# Mutating a minibinder against Bacteroidota ferritin

The target is ferritin from Bacteroidota.

Target sequence: MLKQKIQKILNDQVNKEYYSSNLYLSMASWAENKGLEGVANWLYAQVEEERMHMLKFLKFINERGGKAIVPAIKQPPMEFKDVYNLFDEVLKHEEYITASINEIVAECFKEKDFSTHNWVQFFVTEQIEEESSVRQIIDKLNLLGKEKNNLYLFDKDIMSLRTTGATTNQ

Starting binder: DDIENMTPEERAAELKEDEEALKDLLAFYKKVQRKYRRAVRAGDERLAAAYKKQLAGERKFIKEVRKFIAELKQ

Computed backbone of the complex, before any changes:
């Protein structure tokens, strides 16, 4: 049975993961309007991953005898300066999510909730790999410079960066 | 975590749960070690450093679980 403080912080995380999905959907819409189909598709994949993370938290709370709550979601940003700004905002958001997951780990330590700690470690690992993936994208964007032809090539190639990230192969 | 207020039955149940949690934690630790070694082999220094930090945090938690189990056995 989940302690009250653990249940509360996990419910806060359901909201944060759901917001992440909605944020990336807003970014994908922006990318389509700018003609960046590859960037949009990369973001649509992130939409589904964050939605799956939200459901994992929701189901875990209910499975452990808590009550998962689906809250209202605040409006995400709708405008971005350029694709560089967009990916800086992606990284900033992922770092925020990493910090929130580490707060859950700290609360599990305080409350001696070892089984919830073990379950949450999946997300600690996912965040490490997610931040690494986004940093690789930013590094490649910075190497390309701001010429329009370079952005076209980046857009065509970005989906391949997902397969080199958090692979389960050796 | 207030062991002296537990009944013997509550202590036995808690001990069983925590020993199982320790087994799971140790298995997960080995999984992250493999990810760390792969990142090192790939020359991905930043990713390797992140896994190394995760492993350090896990060692702290393993130590705490073992300490609590020892207290339950007293």
């Amino acid at each position: 049975m989940l302690k009250q403080k653990i249940q509360k912080i996990l419910n806060d995380q359901v909201n944060k993961e759901y917001y992440s999905s909605n944020l990336y959907l807003s970014m994908a819409s922006w990318a389509e309007n700018k003609g960046l189909e590859g960037v949009a598709n990369w973001l649509y994949a992130q939409v589904e991953e964050e939605r799956m993370h939200m459901l994992k938290f929701l189901k875990f709370i209910n499975e452990r005898g808590g009550k998962a709550i689906v809250p209202a979601i605040k409006q995400p940003p709708m405008e971005f300066k350029d694709v560089y700004n967009l990916f800086d905002e992606v990284l900033k958001h992922e770092e925020y999510i990493t910090a929130s997951i580490n707060e859950i780990v700290a609360e599990c330590f305080k409350e001696k909730d070892f089984s919830t700690h073990n379950w949450v470690q999946f997300f600690v690992t996912e965040q490490i790999e997610e931040e690494s993936s986004v940093r690789q994208i930013i590094d490649k964007l910075n190497l390309l410079g701001k010429e329009k032809n370079n952005l076209y090539l980046f857009d065509k190639d970005i989906m391949s960066l997902r397969t080199t990230g958090a692979t389960t192969n050796q | 975590d207030d062991i002296e207020n537990m009944t013997p039955e509550e202590r036995a149940a808690e001990l069983k749960e925590d020993e199982e949690a320790l087994k799971d934690l140790l298995a997960f630790y080995k999984k992250v070690q493999r990810k760390y070694r792969r990142a090192v082999r790939a020359g991905d220094e930043r990713l390797a450093a992140a896994y190394k930090k995760q492993l350090a945090g896990e060692r702290k938690f393993i130590k705490e679980v073992r300490k609590f189990i020892a207290e339950l056995k007293q």

All structures and effects here are computed, with each outcome drawn from comparing predicted interfaces, and nothing is measured.

## 1. Ala21→Leu, Glu58→Lys, Glu64→Lys, Val65→Leu

This variant is predicted to bind the target far worse than the starting design, which stays the current lead.

On the binder's second helix, Glu64 forms a salt bridge with ferritin's Lys112. Lys64 replaces that attraction with a like charge, though it gains a hydrogen bond to the backbone of the target's Phe109. Lys58 loses the glutamate's hydrogen bond to the target's Gln121. Leu21, on the first helix, spreads over more of ferritin but gives up a backbone hydrogen bond to its Asn118, while Leu65 keeps touching its Phe114. The charge reversals are plausible culprits, but neither is tested alone.

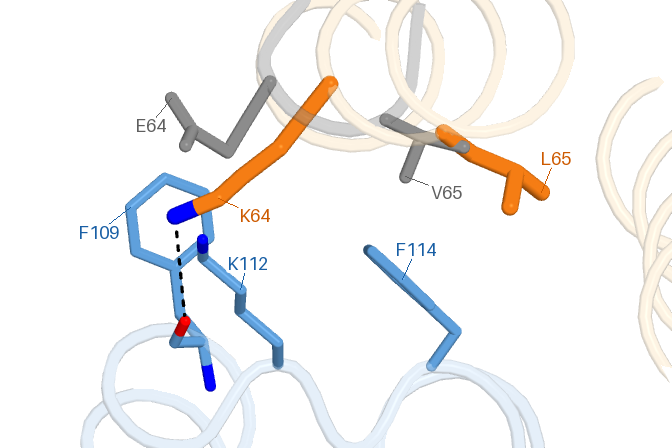
Glu64→Lys and Val65→Leu near ferritin's Phe109, Lys112 and Phe114, with old side chains gray, new ones orange and target residues blue. These views use one predicted model apiece and draw its polar contacts as dashes; the discussion ignores those that don't recur across predictions.

## 2. Glu14→Arg

In the model, the Glu14→Arg variant engages the target more strongly than the starting design does, and it becomes the current lead.

Glu14, on the first helix, has no steady contact with ferritin. Arginine is longer and can donate hydrogen bonds, and it reaches the backbone of the target's Lys112, in a loop. The binder's Lys60 also picks up ferritin's Phe109, and Glu64 picks up its Phe114, although Glu58 loosens from its Gln121. The gain belongs to this one mutation, probably because it fastens that end of the interface.

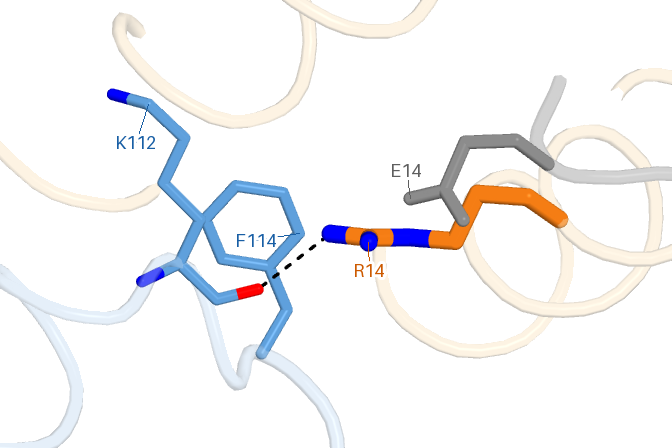
Glu14→Arg with the target's Lys112 and Phe114.

## 3. Asp18→Leu, Leu25→Ile, Tyr51→Gln, Glu64→Pro

When these mutations go into the current lead, predicted binding declines sharply, so none is kept.

The binder's Tyr51 lies against ferritin's Ile128 and Glu129 and hydrogen-bonds to the latter, whereas Gln51 only grazes Ile128. Pro64 loses the salt bridge to the target's Lys112 and the contact with its Phe114, and a proline may also distort the helix. On the first helix, Leu18 still meets ferritin's Phe114, and position 25 shifts from its His117 to its Asn118. I would suspect the second-helix changes most.

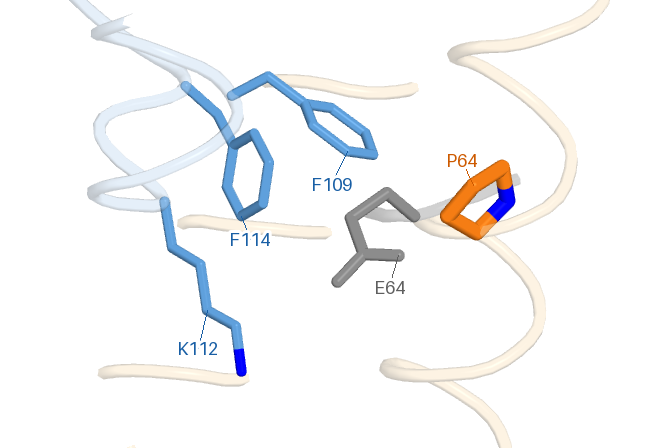
Glu64→Pro beside ferritin's Phe109, Lys112 and Phe114.

## 4. Glu17→Leu, Phe28→Leu, Ala50→Ile, Lys60→Tyr

This variant looks like a much worse binder than the current lead in the prediction, and it is dropped.

Leu28, Ile50 and Tyr60 keep their predecessors' partners on the target: Gln121, Ile128 and Phe109, respectively. Leu17 loses only a faint touch on ferritin's Ser115. The clearer damage is at the binder's unmutated Gln54, which loses its hydrogen bond to the target's Gln121 and its packing against Val124 and Ile128. Bulky Ile50, one helical turn away, might be displacing it, but that is an inference.

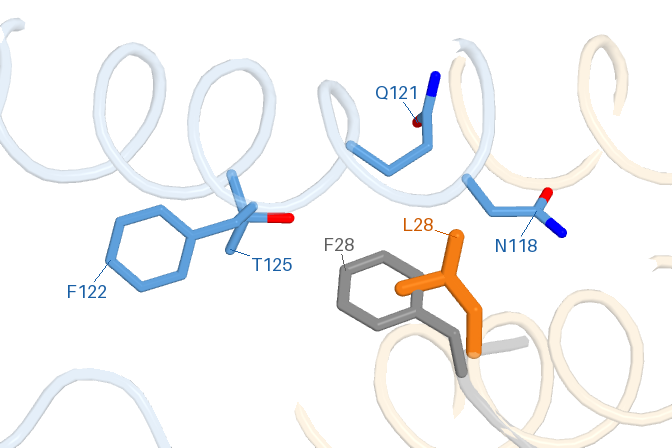
Phe28→Leu with the target's Asn118, Gln121, Phe122 and Thr125.

## 5. Asp2→Ile, Ala21→Val, Leu25→Ser, Glu58→Met

In this variant, predicted recognition of the target is better. It becomes the current lead, carrying these mutations along with Arg14.

Where Ala21 touches ferritin's Phe114 and makes a backbone hydrogen bond to its Asn118, Val21 packs against Phe114, Ser115 and Asn118. Ser25 gives up leucine's contact with the target's His117. Ile2, in the N-terminal loop, just brushes ferritin's Lys3 and Lys112, and Met58 stays as marginal as the glutamate it replaces. The binder's Gln54 gains a hydrogen bond to the backbone of the target's Gln121, while Phe61 leaves its Cys108 and Phe109.

A compact hydrophobic residue at 21 and a smaller neighbor at 25 may let the helices seat better, though no single mutation can take the credit.

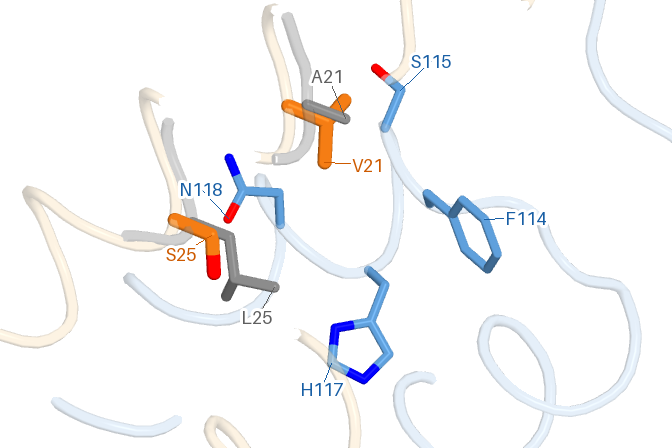
Ala21→Val and Leu25→Ser near ferritin's Phe114, Ser115, His117 and Asn118.

## 6. Ile2→Met, Asp18→Glu, Asp44→His, Gln54→Tyr

Honestly, this mutant looks like a step backward in the model, and the current lead stands.

The binder's Gln54 hydrogen-bonds to ferritin's Thr125 and to both the side chain and backbone of its Gln121. Tyr54 packs broadly here, but of those bonds it keeps only the one to the Gln121 side chain. An amide seems better suited to this polar spot. Met2 settles against the target's Lys112, Glu18 stays on its Phe114, and His44, in the loop between the helices, remains peripheral.

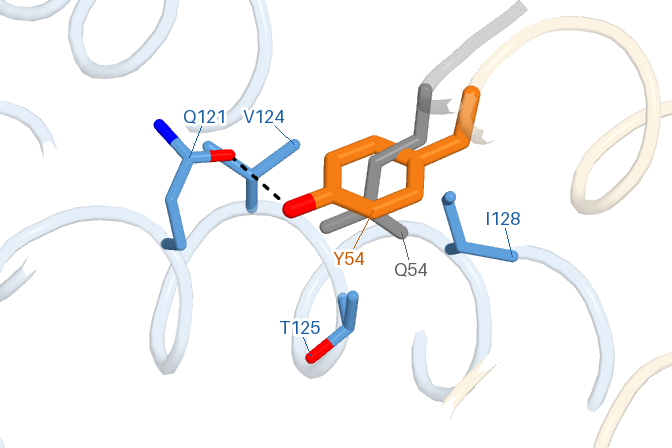
Gln54→Tyr among the target's Gln121, Val124, Thr125 and Ile128.

## 7. Lys60→Asn

The Lys60→Asn variant is expected to bind about as well as the current lead, which keeps its lysine.

Lys60 rests against ferritin's Phe109, and the shorter asparagine hardly reaches it. That contact apparently contributes little.

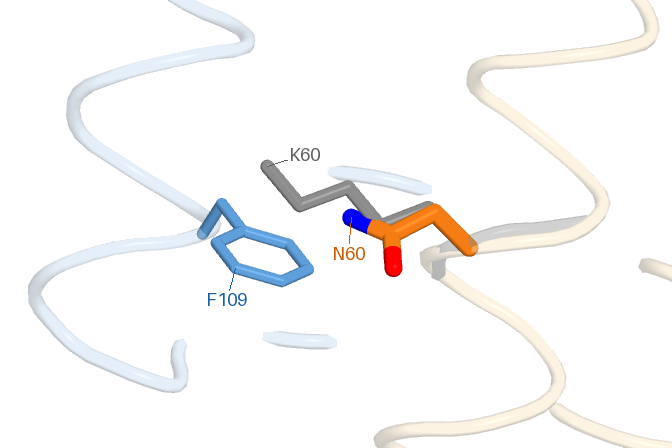
Lys60→Asn next to ferritin's Phe109.

## 8. Phe28→Thr, Arg46→Glu, Phe61→Val, Val65→Ile

The modelled variant engages the target about as strongly as the current lead does, and it is not adopted.

Thr28 trades packing on ferritin's Gln121 for a hydrogen bond to its Asn118. Glu46 leaves the target's Arg135, ending both a contact and a like-charge pairing. Val61 keeps ferritin's His117 and swaps its Phe114 for Phe109, while Ile65 stays on Phe114. The aromatic patch seems to accept other hydrophobic partners, although gains and losses could be cancelling.

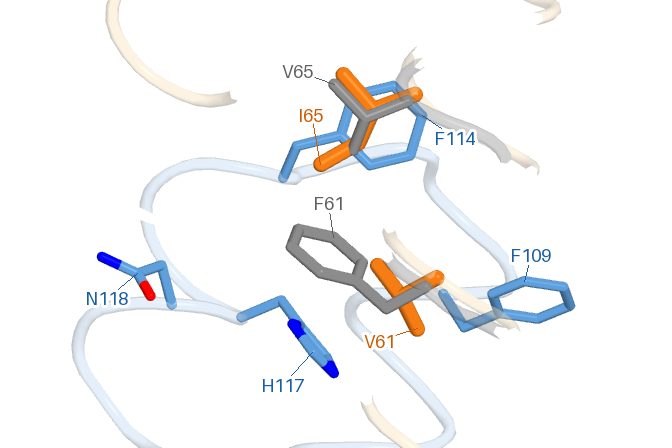
Phe61→Val and Val65→Ile with the target's Phe109, Phe114, His117 and Asn118.

## 9. Phe28→Gln

When Phe28→Gln is introduced into the current lead, predicted binding holds steady, so Phe28 stays.

Instead of packing on ferritin's Gln121, Gln28 hydrogen-bonds to the side chain and backbone of its Asn118, which the binder's Ser25 now bonds to as well. Meanwhile the binder's Gln54 loses its bond to the Gln121 backbone. The new polar contacts seem only to replace what is lost.

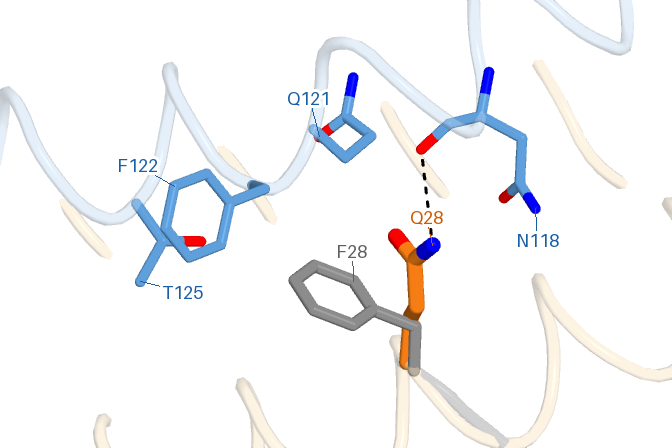
Phe28→Gln near ferritin's Asn118, Gln121, Phe122 and Thr125.

## 10. Phe28→Trp, Tyr51→Trp, Lys60→Glu, Glu64→Ala

By prediction, this variant looks like neither a better nor a worse binder than the current lead, which is unchanged.

Trp28 extends from the target's Gln121 to Phe122 and Thr125, hydrogen-bonding to the threonine. Trp51 covers ferritin's Thr125, Ile128 and Glu129 but lacks tyrosine's hydrogen bond. Glu60 scarcely meets the target's Phe109, and Ala64 keeps that ring while losing Phe114 and the Lys112 salt bridge. So the bridge is not indispensable, at least when larger aromatics may be compensating.

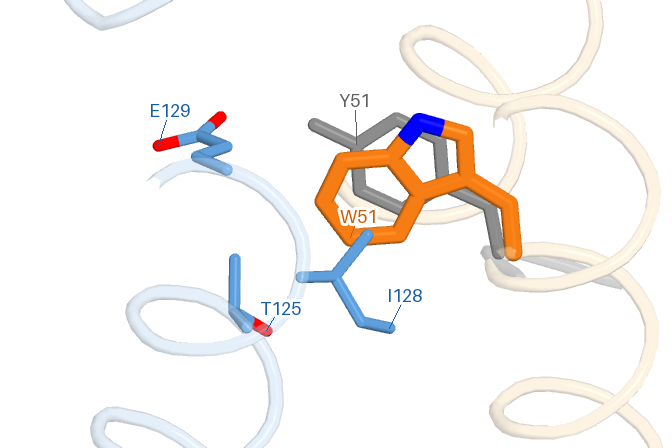
Tyr51→Trp against the target's Thr125, Ile128 and Glu129.

## 11. Asp24→Glu, Leu47→Phe, Glu64→Asp, Val65→Tyr

Computed recognition of the target is far poorer in this variant, and it is set aside.

Phe47 gains packing on ferritin's Glu129 and Ser132, and Glu24 stays at the fringe of its Asn118. Asp64 keeps the charge but, being shorter, loses the target's Lys112 and Phe114. Tyr65 still meets Phe114, yet the binder's Asp18 comes off that ring and Lys60 comes off Phe109. Since Ala64 is tolerated in design 10, the missing salt bridge is unlikely to be the whole story, and crowding by Tyr65 may contribute.

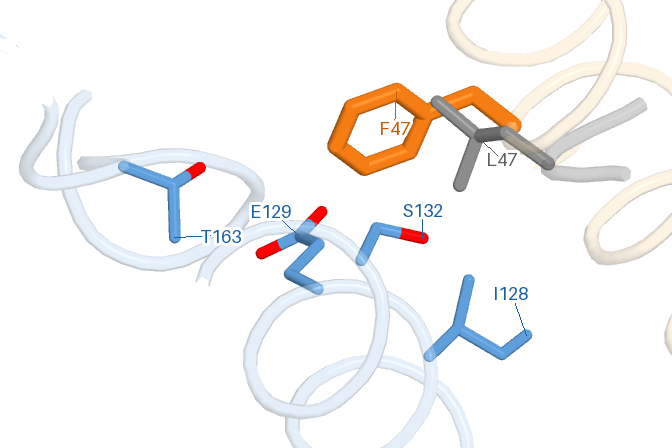
Leu47→Phe with ferritin's Ile128, Glu129, Ser132 and Thr163.

## 12. Ala50→Gln

The Ala50→Gln mutant looks like a wash in the model, and alanine is retained.

Both side chains pack against the target's Ile128, and the amide finds no hydrogen-bond partner on ferritin. There seems to be room for a flexible residue here, but no reward for it.

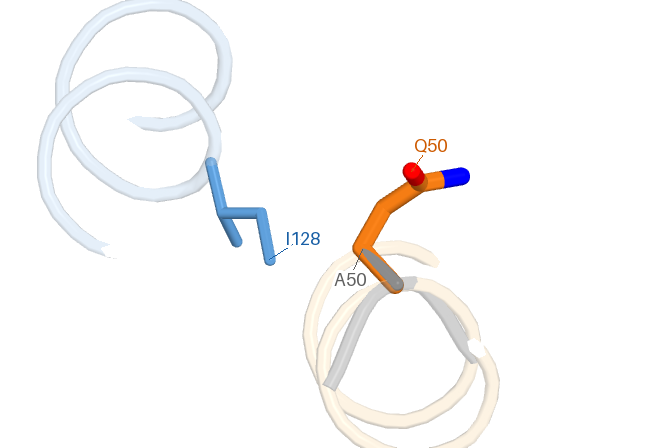
Ala50→Gln beside the target's Ile128.

## 13. Arg14→Glu, Ser25→Phe, Phe28→Tyr, Ala50→Tyr

This variant is predicted to bind far worse than the current lead and is not carried forward.

The model cannot place it on ferritin with any confidence, so there are no new contacts to interpret. Glu14 undoes the helpful mutation from design 2, but the starting design docks with that glutamate. Large rings at 25 and 50, where the current lead has small residues facing the target's Asn118 and Ile128, may be obstructing the fit.

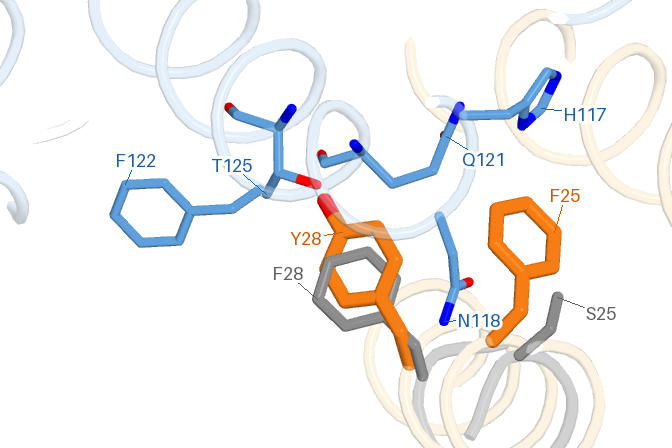
Phe28→Tyr and Ser25→Phe, laid onto the earlier design's pose, with ferritin's His117, Asn118, Gln121, Phe122 and Thr125.

## 14. Arg14→Met, Tyr51→Ile, Lys60→Gly, Phe68→Tyr

In the prediction, this variant engages the target much less strongly than the current lead does, so it is discarded.

Met14 cannot make arginine's hydrogen bond to the backbone of ferritin's Lys112. Ile51 loses the target's Glu129 and only skims Ile128, much as Gln51 does in design 3. Gly60 has little contact with ferritin's Phe109 and may weaken the helix, while Tyr68 keeps the target's Phe114 but loses Lys112. Both ends of the interface suffer, so the blame is probably shared.

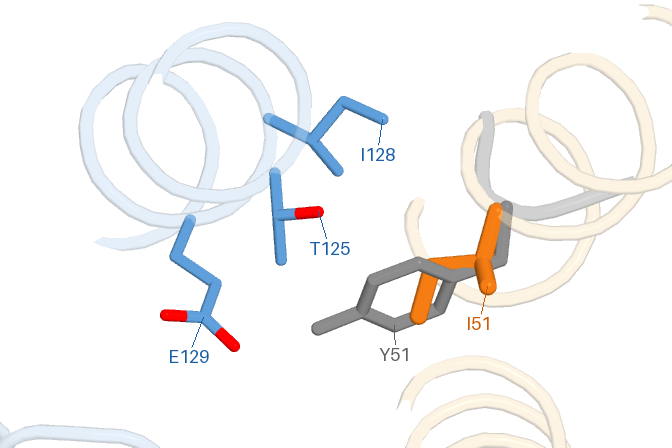
Tyr51→Ile with the target's Thr125, Ile128 and Glu129.

## 15. Phe28→Arg

With Phe28→Arg in the current lead, modelled binding stays about level, and the mutation is not kept.

Arginine packs against ferritin's Gln121 as the ring does. As in design 9, the binder's Ser25 gains a hydrogen bond to the target's Asn118 while Gln54 loses its bond to the Gln121 backbone. Position 28 evidently does not need to be aromatic.

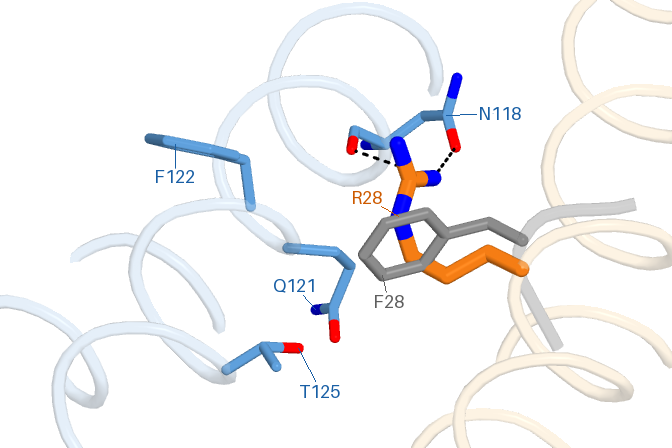
Phe28→Arg near ferritin's Asn118, Gln121, Phe122 and Thr125.

## 16. Arg46→Gln

The Arg46→Gln variant is predicted to be neither a better nor a worse binder, so the current lead stands.

Arg46, early in the second helix, sits close to ferritin's equally positive Arg135. Glutamine keeps the packing and removes the repulsion, which suggests that the repulsion costs little.

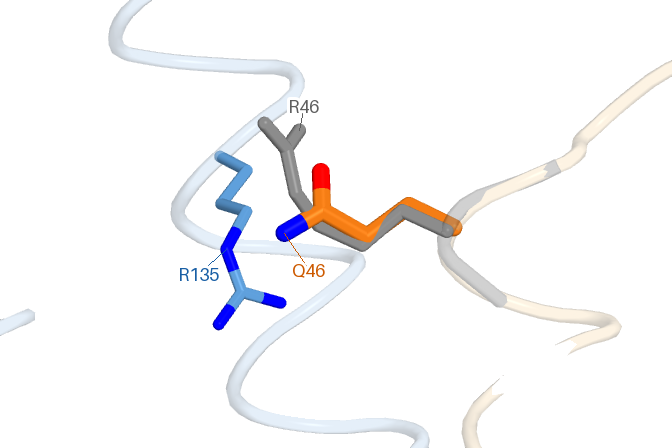
Arg46→Gln next to the target's Arg135.

## 17. Arg46→Glu

Predicted recognition of the target is intact but no better in the Arg46→Glu variant, and Arg46 stays.

Here Glu46 forms a salt bridge with ferritin's Arg135, which it does not do in design 8. Positive, neutral and negative side chains all fare alike, probably because water screens charges at this edge of the interface.

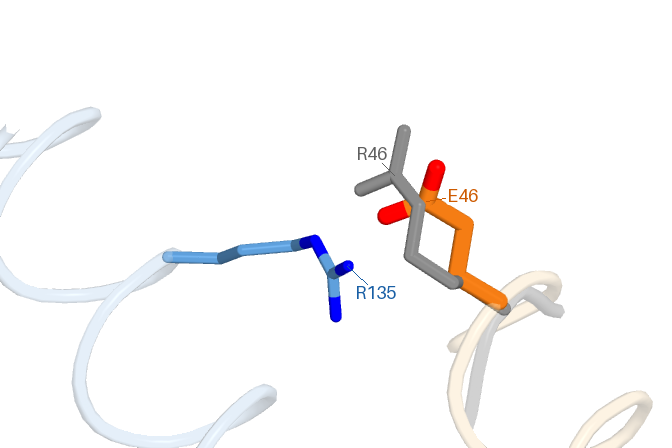
Arg46→Glu with the target's Arg135.

## What ferritin wants from a binder

The best overall is design 5, which combines Glu14→Arg with Asp2→Ile, Ala21→Val, Leu25→Ser and Glu58→Met. It has a confidently modelled interface and is predicted to bind far better than the starting design.

Final binder: DIIENMTPEERAARLKEDEEVLKDSLAFYKKVQRKYRRAVRAGDERLAAAYKKQLAGMRKFIKEVRKFIAELKQ

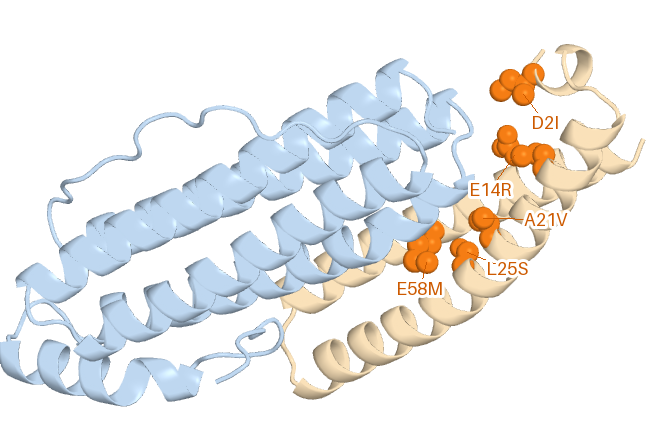
The whole final complex, with ferritin pale blue, the binder pale orange and side chains that differ from the start as orange spheres.

Around ferritin's Phe109, Lys112 and Phe114, the predictions favor arginine at binder position 14 to reach the loop backbone, the only gain traced to a single mutation. They also favor hydrophobic cover for Phe114 from Val21, Phe61, Val65 and Phe68, with Asp18 alongside. Glu64 supplies a salt bridge, though alanine is tolerated there in one combination.

Along the target's helix, they favor a small residue at binder position 25 and glutamine at 54 to bond with ferritin's Gln121 and Thr125. A large aromatic at 51 suits the target's Ile128 and Glu129, and the binder's Lys35, never varied, pairs with that glutamate. Binder positions 28, 46, 50 and 60 each accept some single substitutions without predicted gain, so an added hydrogen bond or salt bridge is not automatically an improvement.

The predictions argue against giving up Arg14, Gln54 or the ring at 51. They also disfavor Lys, Pro or Asp at 64, rings at 25, 50 or 65, and isoleucine at 50. These warnings come from designs with several mutations, so each is a suspicion about the individual residue.